Edits to a minibinder against a nucleoside phosphorylase domain

The starting design was an 81-residue minibinder set against a nucleoside phosphorylase domain-containing protein from Orbiliaceae. All structures and binding outcomes described here came from computational prediction, not from measurement.

Target sequence: MSANIPTTHGRSQPSGTNKPVTGSQNTLLEPSEDGYSIGWICALKEEYAAAHTMLDFVFSGPGTSKKRDDNLYAFGKIYGHNVVITCLPDGEYGTNCAASVAKDMIRSFPALRFTLMVGIGKGAPTRENDVRLGDVVVSTPRGTLGGVVQLDFVRRLRIEGRAYDQRIGFLSPSPRVLRAAQQEVRRRYDDPGLPDRVAANIERMTRQDFKRPAQDRLYRADYEHEGGSNCDNCNPDKLEDWNQQPRLTNRVVGVHYGMIGSSNSLIERTEEREMYARDPDLKILCFETEAAGLMNTYPCLVIRGICDYSDSHKNDDWHKYAALSAAAYTRELLSAVRPEQADNQKVWTGIREDGKYVGYQ

Starting binder sequence: SEKIDMSPDQLVTPALTPFALIKFFHRHKGMTVKDMYEVIDKYVEIMKKNIANPDAVEAAEKALREAMKEFKKENGLTDDS

Modelled complex:
Amino acid sequence: MSANIPTTHGRSQPSGTNKPVTGSQNTLLEPSEDGYSIGWICALKEEYAAAHTMLDFVFSGPGTSKKRDDNLYAFGKIYGHNVVITCLPDGEYGTNCAASVAKDMIRSFPALRFTLMVGIGKGAPTRENDVRLGDVVVSTPRGTLGGVVQLDFVRRLRIEGRAYDQRIGFLSPSPRVLRAAQQEVRRRYDDPGLPDRVAANIERMTRQDFKRPAQDRLYRADYEHEGGSNCDNCNPDKLEDWNQQPRLTNRVVGVHYGMIGSSNSLIERTEEREMYARDPDLKILCFETEAAGLMNTYPCLVIRGICDYSDSHKNDDWHKYAALSAAAYTRELLSAVRPEQADNQKVWTGIREDGKYVGYQ
Amino acid sequence: SEKIDMSPDQLVTPALTPFALIKFFHRHKGMTVKDMYEVIDKYVEIMKKNIANPDAVEAAEKALREAMKEFKKENGLTDDS
Repeated sequence: MSANIPTTHGRSQPSGTNKPVTGSQNTLLEPSEDGYSIGWICALKEEYAAAHTMLDFVFSGPGTSKKRDDNLYAFGKIYGHNVVITCLPDGEYGTNCAASVAKDMIRSFPALRFTLMVGIGKGAPTRENDVRLGDVVVSTPRGTLGGVVQLDFVRRLRIEGRAYDQRIGFLSPSPRVLRAAQQEVRRRYDDPGLPDRVAANIERMTRQDFKRPAQDRLYRADYEHEGGSNCDNCNPDKLEDWNQQPRLTNRVVGVHYGMIGSSNSLIERTEEREMYARDPDLKILCFETEAAGLMNTYPCLVIRGICDYSDSHKNDDWHKYAALSAAAYTRELLSAVRPEQADNQKVWTGIREDGKYVGYQ
Repeated sequence: SEKIDMSPDQLVTPALTPFALIKFFHRHKGMTVKDMYEVIDKYVEIMKKNIANPDAVEAAEKALREAMKEFKKENGLTDDS
């Protein structure tokens, strides 16, 4: 159901300024730099647009006094949290750029307690872990190891002999306050009698180009794309039968908790996807390209909306919706985080109480 | 450079994540048992260089080497495998 929110306030807006009311008889205060407690990191413009729609209230921000920080920021409030959202500059991407942007953000906002890496990822579905397009995968360090695996680790360690990237890869389990919030979100989501709040958050986006695509097609691992810009000409008899069955749920998207593979290279061969997804110790649910560079330094959680299946059948149709579903889940997660719990995360993180980065020389 | 301050309980679990990948390489990429030990040794040296608490490193190294012993036993492997 789409919520029809009246677009007209009862009072006309006489000027073109969109600044919050400041300094009048009311104390409607924007936070200073020290008042932002949550960092939200995007790589792509569609991820940034989706994240922005999750704000309950938009702030102008503390201004431009930070001379050594050229990042783009959006500022706002989600439930009780003051959130700073950043996105890579247009034309920039990759793990090194994301790490650099995150470092500048953390320096500029010294009270951040944790960060969220929210974006798209590439699914690794199995019959047992029925991950579908538009679903959300959340990194989870549980009976499984760590929650994020740097897939290049062994090769880099054998060939390069260097340690710095692996230090980042194993030292940042998701923050305790976020793992507690995940349990509450799972409780709500698993109860079919409760409303689908992720779907409600998805409906906050009014742009038509973010609508859920009609076609979710997972082909058998031995079937390659037959050509063209999409799979309209691919053989429908090669679809995985179990993926084509309706799920018995009243939830608009699935949410999956487990291992995320982080790699500097795209996984595009279905055989390799299958090895990672079916390995009894790894059981990778999805792949992405940024998280391992940040996990050791910052207390963060990785949240990925699934945009393709890591195979030759990929296209861009699901990018916007997947980015939106990840952001929508993230808003739901923040509804279960208390401000006192966020404050307690400073004790364990790589962000010191004085806001300085804890890292290598 | 500054070292990271972690307790044994905080380090052991994330330190075992790379071991899952080491086993993957043995299963699928032709790594020998000797190769696995070499990677573990390098990884332990990385922990010694970067983790401030030596008790945490000792606990993590012990867990890694015990996991390797169990892996060899479960799979019938010797040092020459």

The binder sat on the target mainly through two helices. The first ran from target F170 across V149, L151, F153 and V154 to a surface formed by M275, Y276, D279 and D281. The second lay against target L157, R158 and F170, while the binder's N-terminal loop reached target R167. Each mutant below carried edits to the binder and was compared with the parent sequence, the best design up to that point.

1. I4L altered the N-terminal loop, where isoleucine rested against target R167. The edit was predicted to impair binding severely. No reliable pose emerged, and the contacts did not explain why so conservative a change mattered.

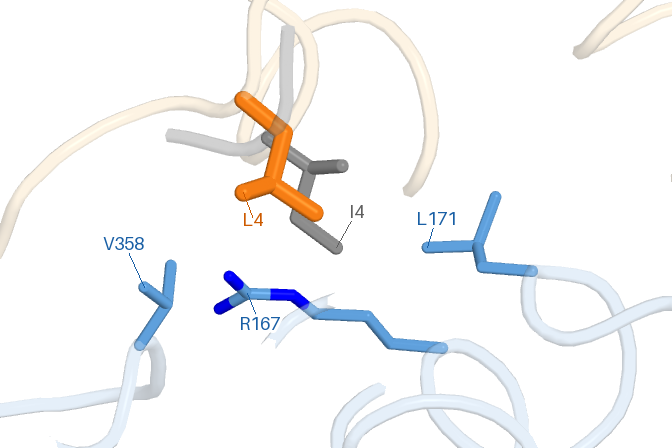
I4L laid onto the earlier pose, with the old side chain gray, the new one orange and target R167, L171 and V358 blue. Dashes in these pictures mark polar contacts in a single prediction; the text goes by what most predictions agree on, which may be fewer bonds.

2. P14K replaced a first-helix proline that lay against target F170. Binding was predicted to be greatly impaired, and the mutant could not be placed with confidence. A long, charged side chain may have been hard to accommodate beside that aromatic ring.

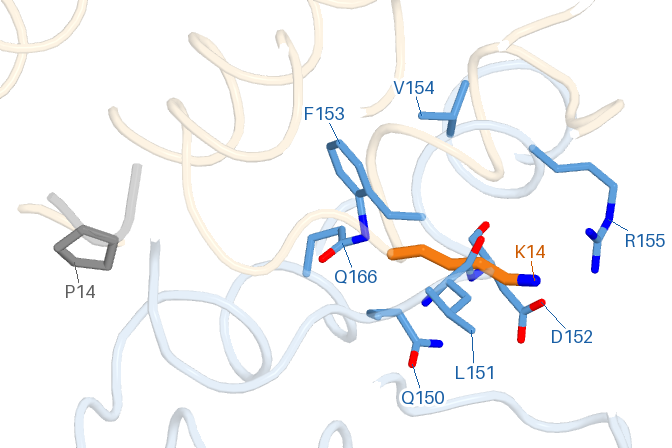
P14K laid onto the earlier pose, with target residues including F153, V154 and Q166.

3. F25H exchanged a first-helix phenylalanine that touched target V154. This was predicted to improve binding, and the mutant became the parent sequence. Histidine kept the V154 contact, while binder P14, P18 and M31 picked up target P173, F170 and R158, respectively, and some other packing was lost. The smaller, more polar ring perhaps let the helix settle differently.

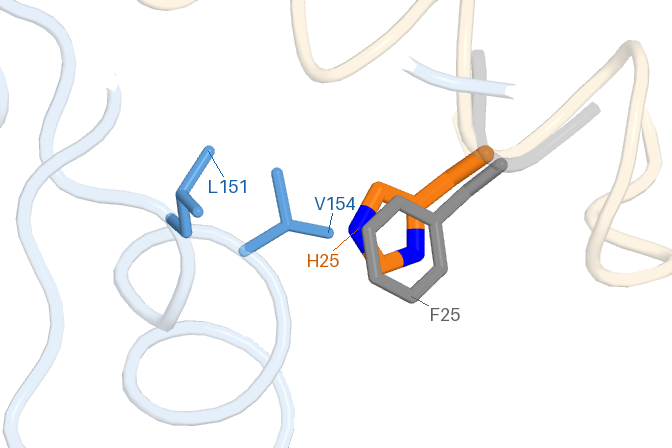
F25H with target L151 and V154.

4. K3E+H25I changed a loop lysine whose backbone hydrogen-bonded to that of target Y357, along with the histidine on target V154. The pair was predicted to impair binding sharply. With no dependable pose and neither edit tested alone, the charge reversal could not be separated from the loss of the ring.

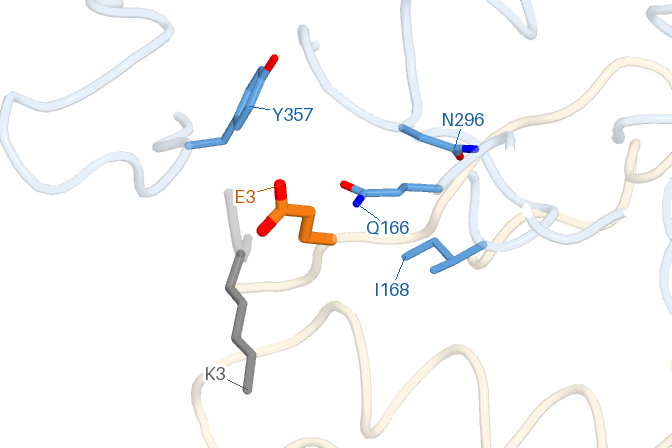
K3E laid onto the earlier pose, with target Q166, I168, N296 and Y357.

5. P14N replaced the proline, which now touched target F170 and P173. The edit was predicted to improve binding and was carried forward. Asparagine stayed against F170 and added a hydrogen bond to the backbone of target L171. Its short, neutral amide probably suited this loop by supplying a polar contact without the length or charge of lysine.

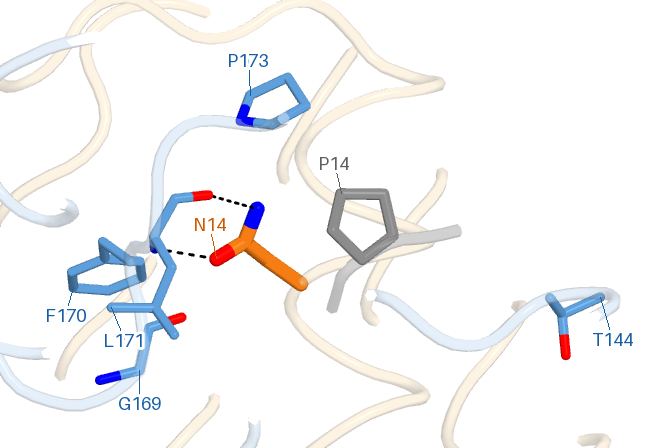
P14N with target residues including F170, L171 and P173.

6. D35E lengthened a second-helix aspartate that lay against target R158 and formed a salt bridge with it. Predicted binding was essentially unchanged, so the parent sequence stayed. Glutamate kept the salt bridge but not the packing, suggesting that the flexible arginine could pair with either acid.

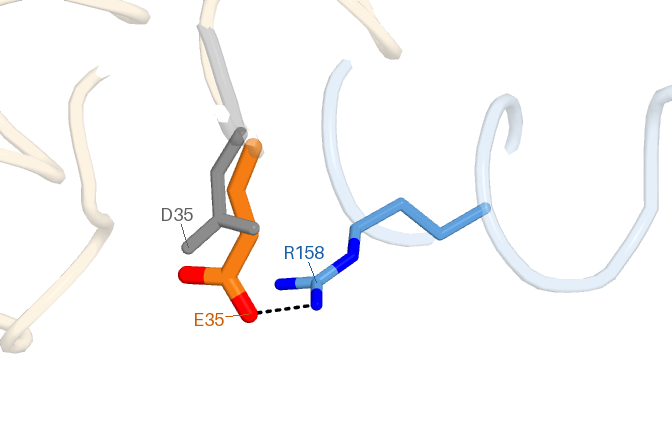
D35E with target R158.

7. T17Y replaced a first-helix threonine that touched target V149 and hydrogen-bonded to the backbone of G146. It was predicted to impair binding. Tyrosine reached target L145, V149 and L171 and bonded to the Q150 backbone instead, while binder Q10, A20 and L21 each lost packing. The new contacts apparently did not make up for those they displaced.

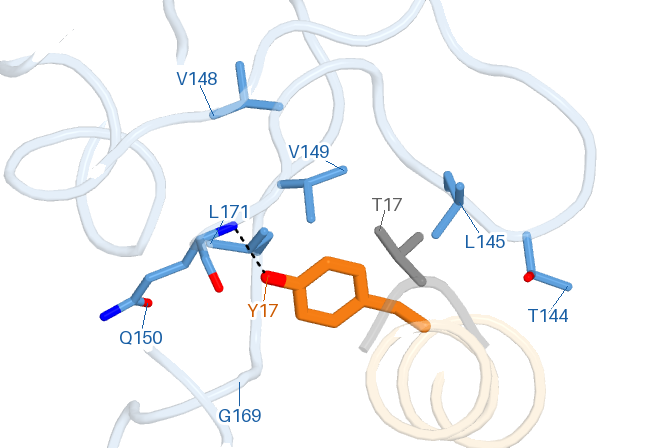
T17Y with target residues including L145, V149, Q150 and L171.

8. N14Q extended the asparagine that lay against target F170 and bonded to the L171 backbone. Here the edit was predicted to impair binding. Glutamine retained the hydrogen bond but packed against L171 in place of F170. Asparagine's advantage thus seemed to lie in having the length to make the bond while staying on the ring.

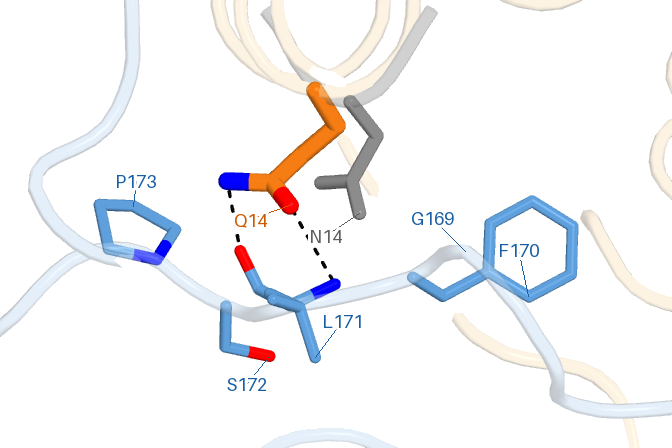
N14Q with target residues including F170, L171 and P173.

9. K42A shortened a second-helix lysine that touched target L157 and hydrogen-bonded to its backbone. Predicted binding hardly moved, and the edit was not kept. Alanine touched target R162 instead, and binder N50 gained a hydrogen bond to the target Q166 backbone, which may have offset the loss.

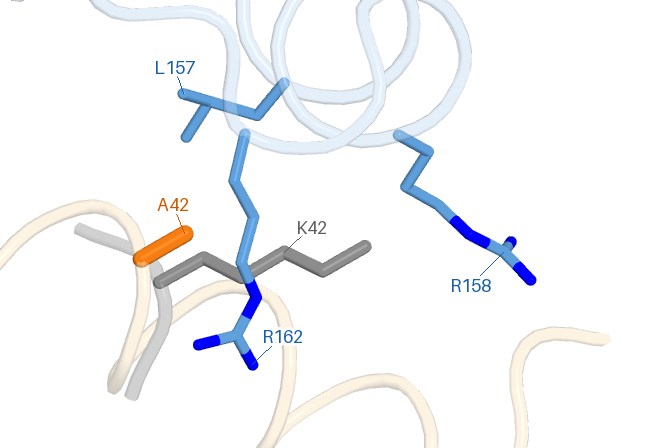
K42A with target L157, R158 and R162.

10. T17W+N50F replaced the threonine at target G146 and V149, and a second-helix asparagine that only grazed target Q166 and F170. Together they left predicted binding about level, and neither was retained. Tryptophan spread over target V149, Q150, F153, G169 and L171 without the G146 bond, while phenylalanine met target D165, Q166 and R167. The wider contact brought no net benefit, though one edit could have masked the other.

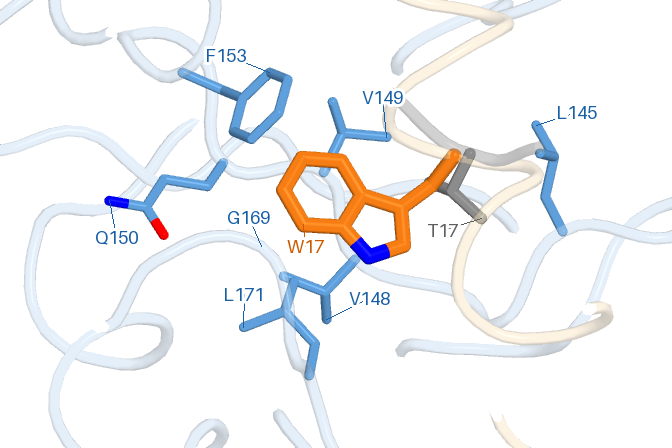
T17W with target residues including V149, Q150, F153 and L171.

11. T17N put an amide in place of the same threonine, which bonded to target G146 and touched V149. This was predicted to impair binding. Asparagine gave up both contacts, lying against target L145 and bonding to the V148 backbone. Threonine's compact pairing of hydroxyl and methyl groups probably fitted better than either single replacement.

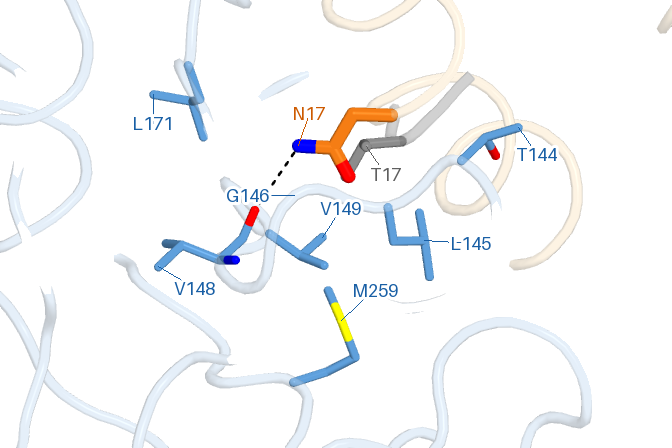
T17N with target residues including L145, G146, V148 and V149.

12. Y43Q replaced a second-helix tyrosine in contact with target F153 and F170. No clear change in binding was predicted, and the parent sequence stood. Glutamine kept only F153, but binder N50 moved against F170, so neighbors may have covered for the missing ring.

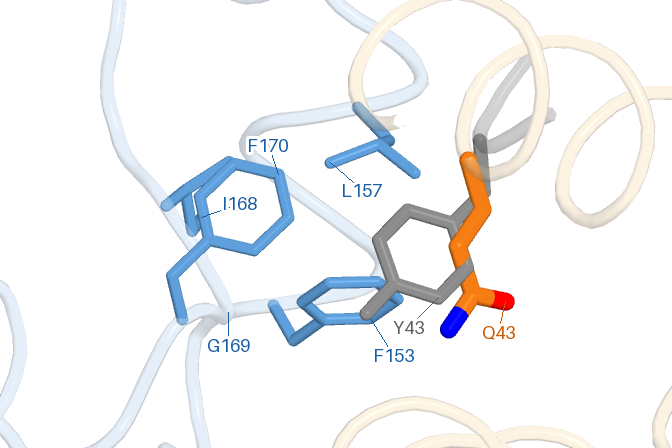
Y43Q with target residues including F153 and F170.

13. L21K changed a first-helix leucine nestled among target V149, L151 and V154. The edit was predicted to impair binding heavily, and no trustworthy pose was found. The likely cause was the cost of burying a charge among nonpolar side chains.

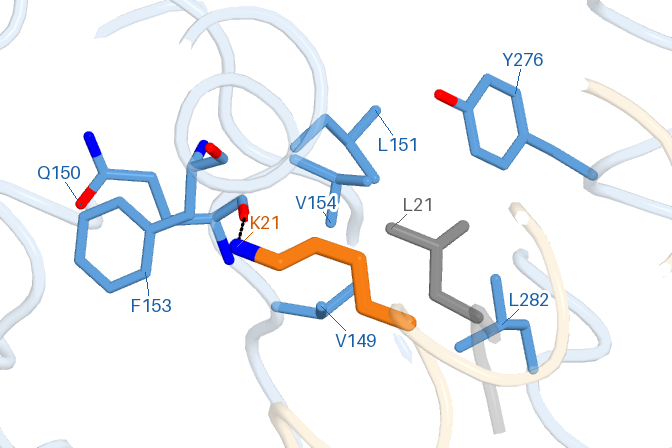
L21K with target residues including V149, L151 and V154.

14. K23E reversed the charge of a first-helix lysine that formed a salt bridge with target D281. Binding was predicted to be strongly impaired, leaving no credible placement. Glutamate would have removed the bridge and probably repelled this acidic part of the target.

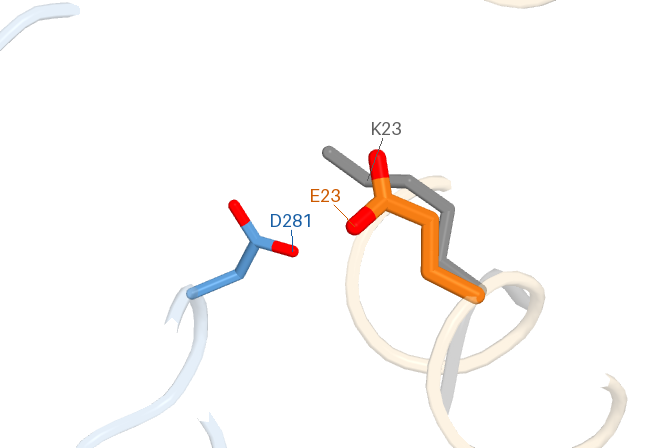
K23E laid onto the earlier pose, with target D281.

15. L16M+P18N changed two first-helix residues, a leucine against target T144 and a proline against target F153. The pair was predicted to improve binding and entered the parent sequence. Both contacts persisted, asparagine added a hydrogen bond to the target G169 backbone, and binder T17 reached target M259. The new bond was a plausible contributor, but neither edit was tested alone.

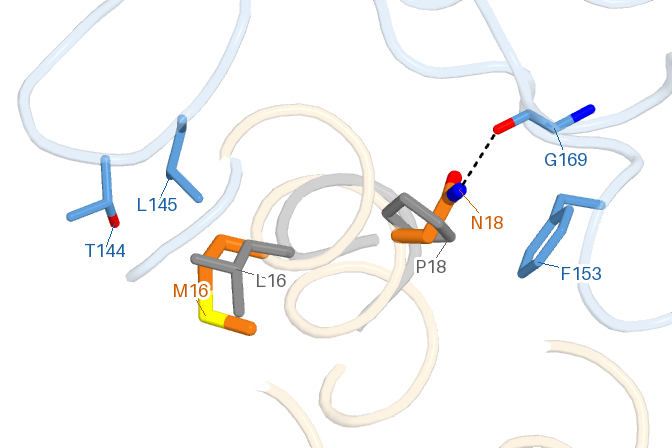
L16M+P18N with target T144, L145, F153 and G169.

16. D35S+I46Q replaced the aspartate paired with target R158 and a second-helix isoleucine against target F170. Predicted binding stayed much the same, and the edits were dropped. Serine only brushed R158, glutamine shifted to target I168, and binder N18 lost its G169 bond. Those contacts appeared dispensable here, although new packing by binder Y43 and N50 may have compensated.

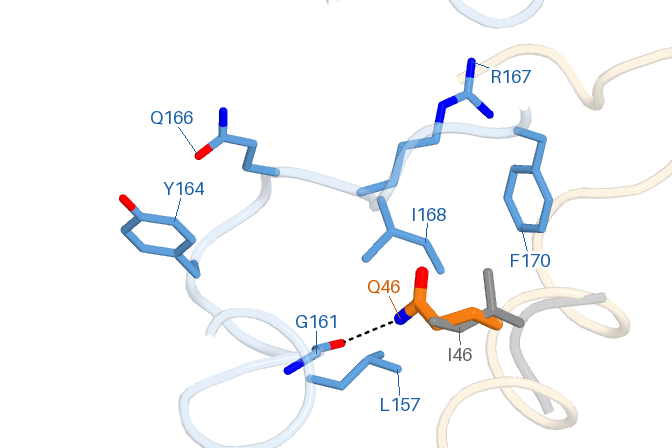
I46Q with target residues including L157, I168 and F170.

The best design was mutant 15, carrying P14N+L16M+P18N+F25H. It was predicted to bind far better than the starting design, with a confidently modelled interface.

Final binder sequence: SEKIDMSPDQLVTNAMTNFALIKFHHRHKGMTVKDMYEVIDKYVEIMKKNIANPDAVEAAEKALREAMKEFKKENGLTDDS

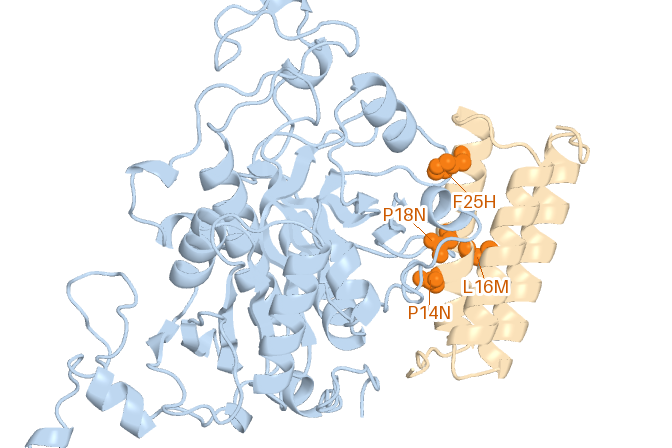
The final complex, with the target pale blue, the binder pale orange and side chains that differ from the start as orange spheres.

The predictions favored an interface carried by the binder's first helix, with nonpolar L21 on target V149, L151 and V154, and positive K23 facing target D281. They preferred compact polar side chains along the target's loop backbone: asparagine at 14 for L171, threonine at 17 for G146 and, less certainly, asparagine at 18 for G169, which arrived with methionine at 16. Histidine was favored over phenylalanine at 25, and isoleucine over leucine at 4. Binder F24 on target M275 and Y276, and binder R27 beside target D279 and D281, also held places in the interface but were never varied.

The second helix tolerated the edits tried at 35, 42, 43, 46 and 50, some only in pairs, without predicted gain. The predictions argued against lysine at 14 or 21, glutamate at 23, glutamine at 14, tyrosine or asparagine at 17, and the combination K3E+H25I.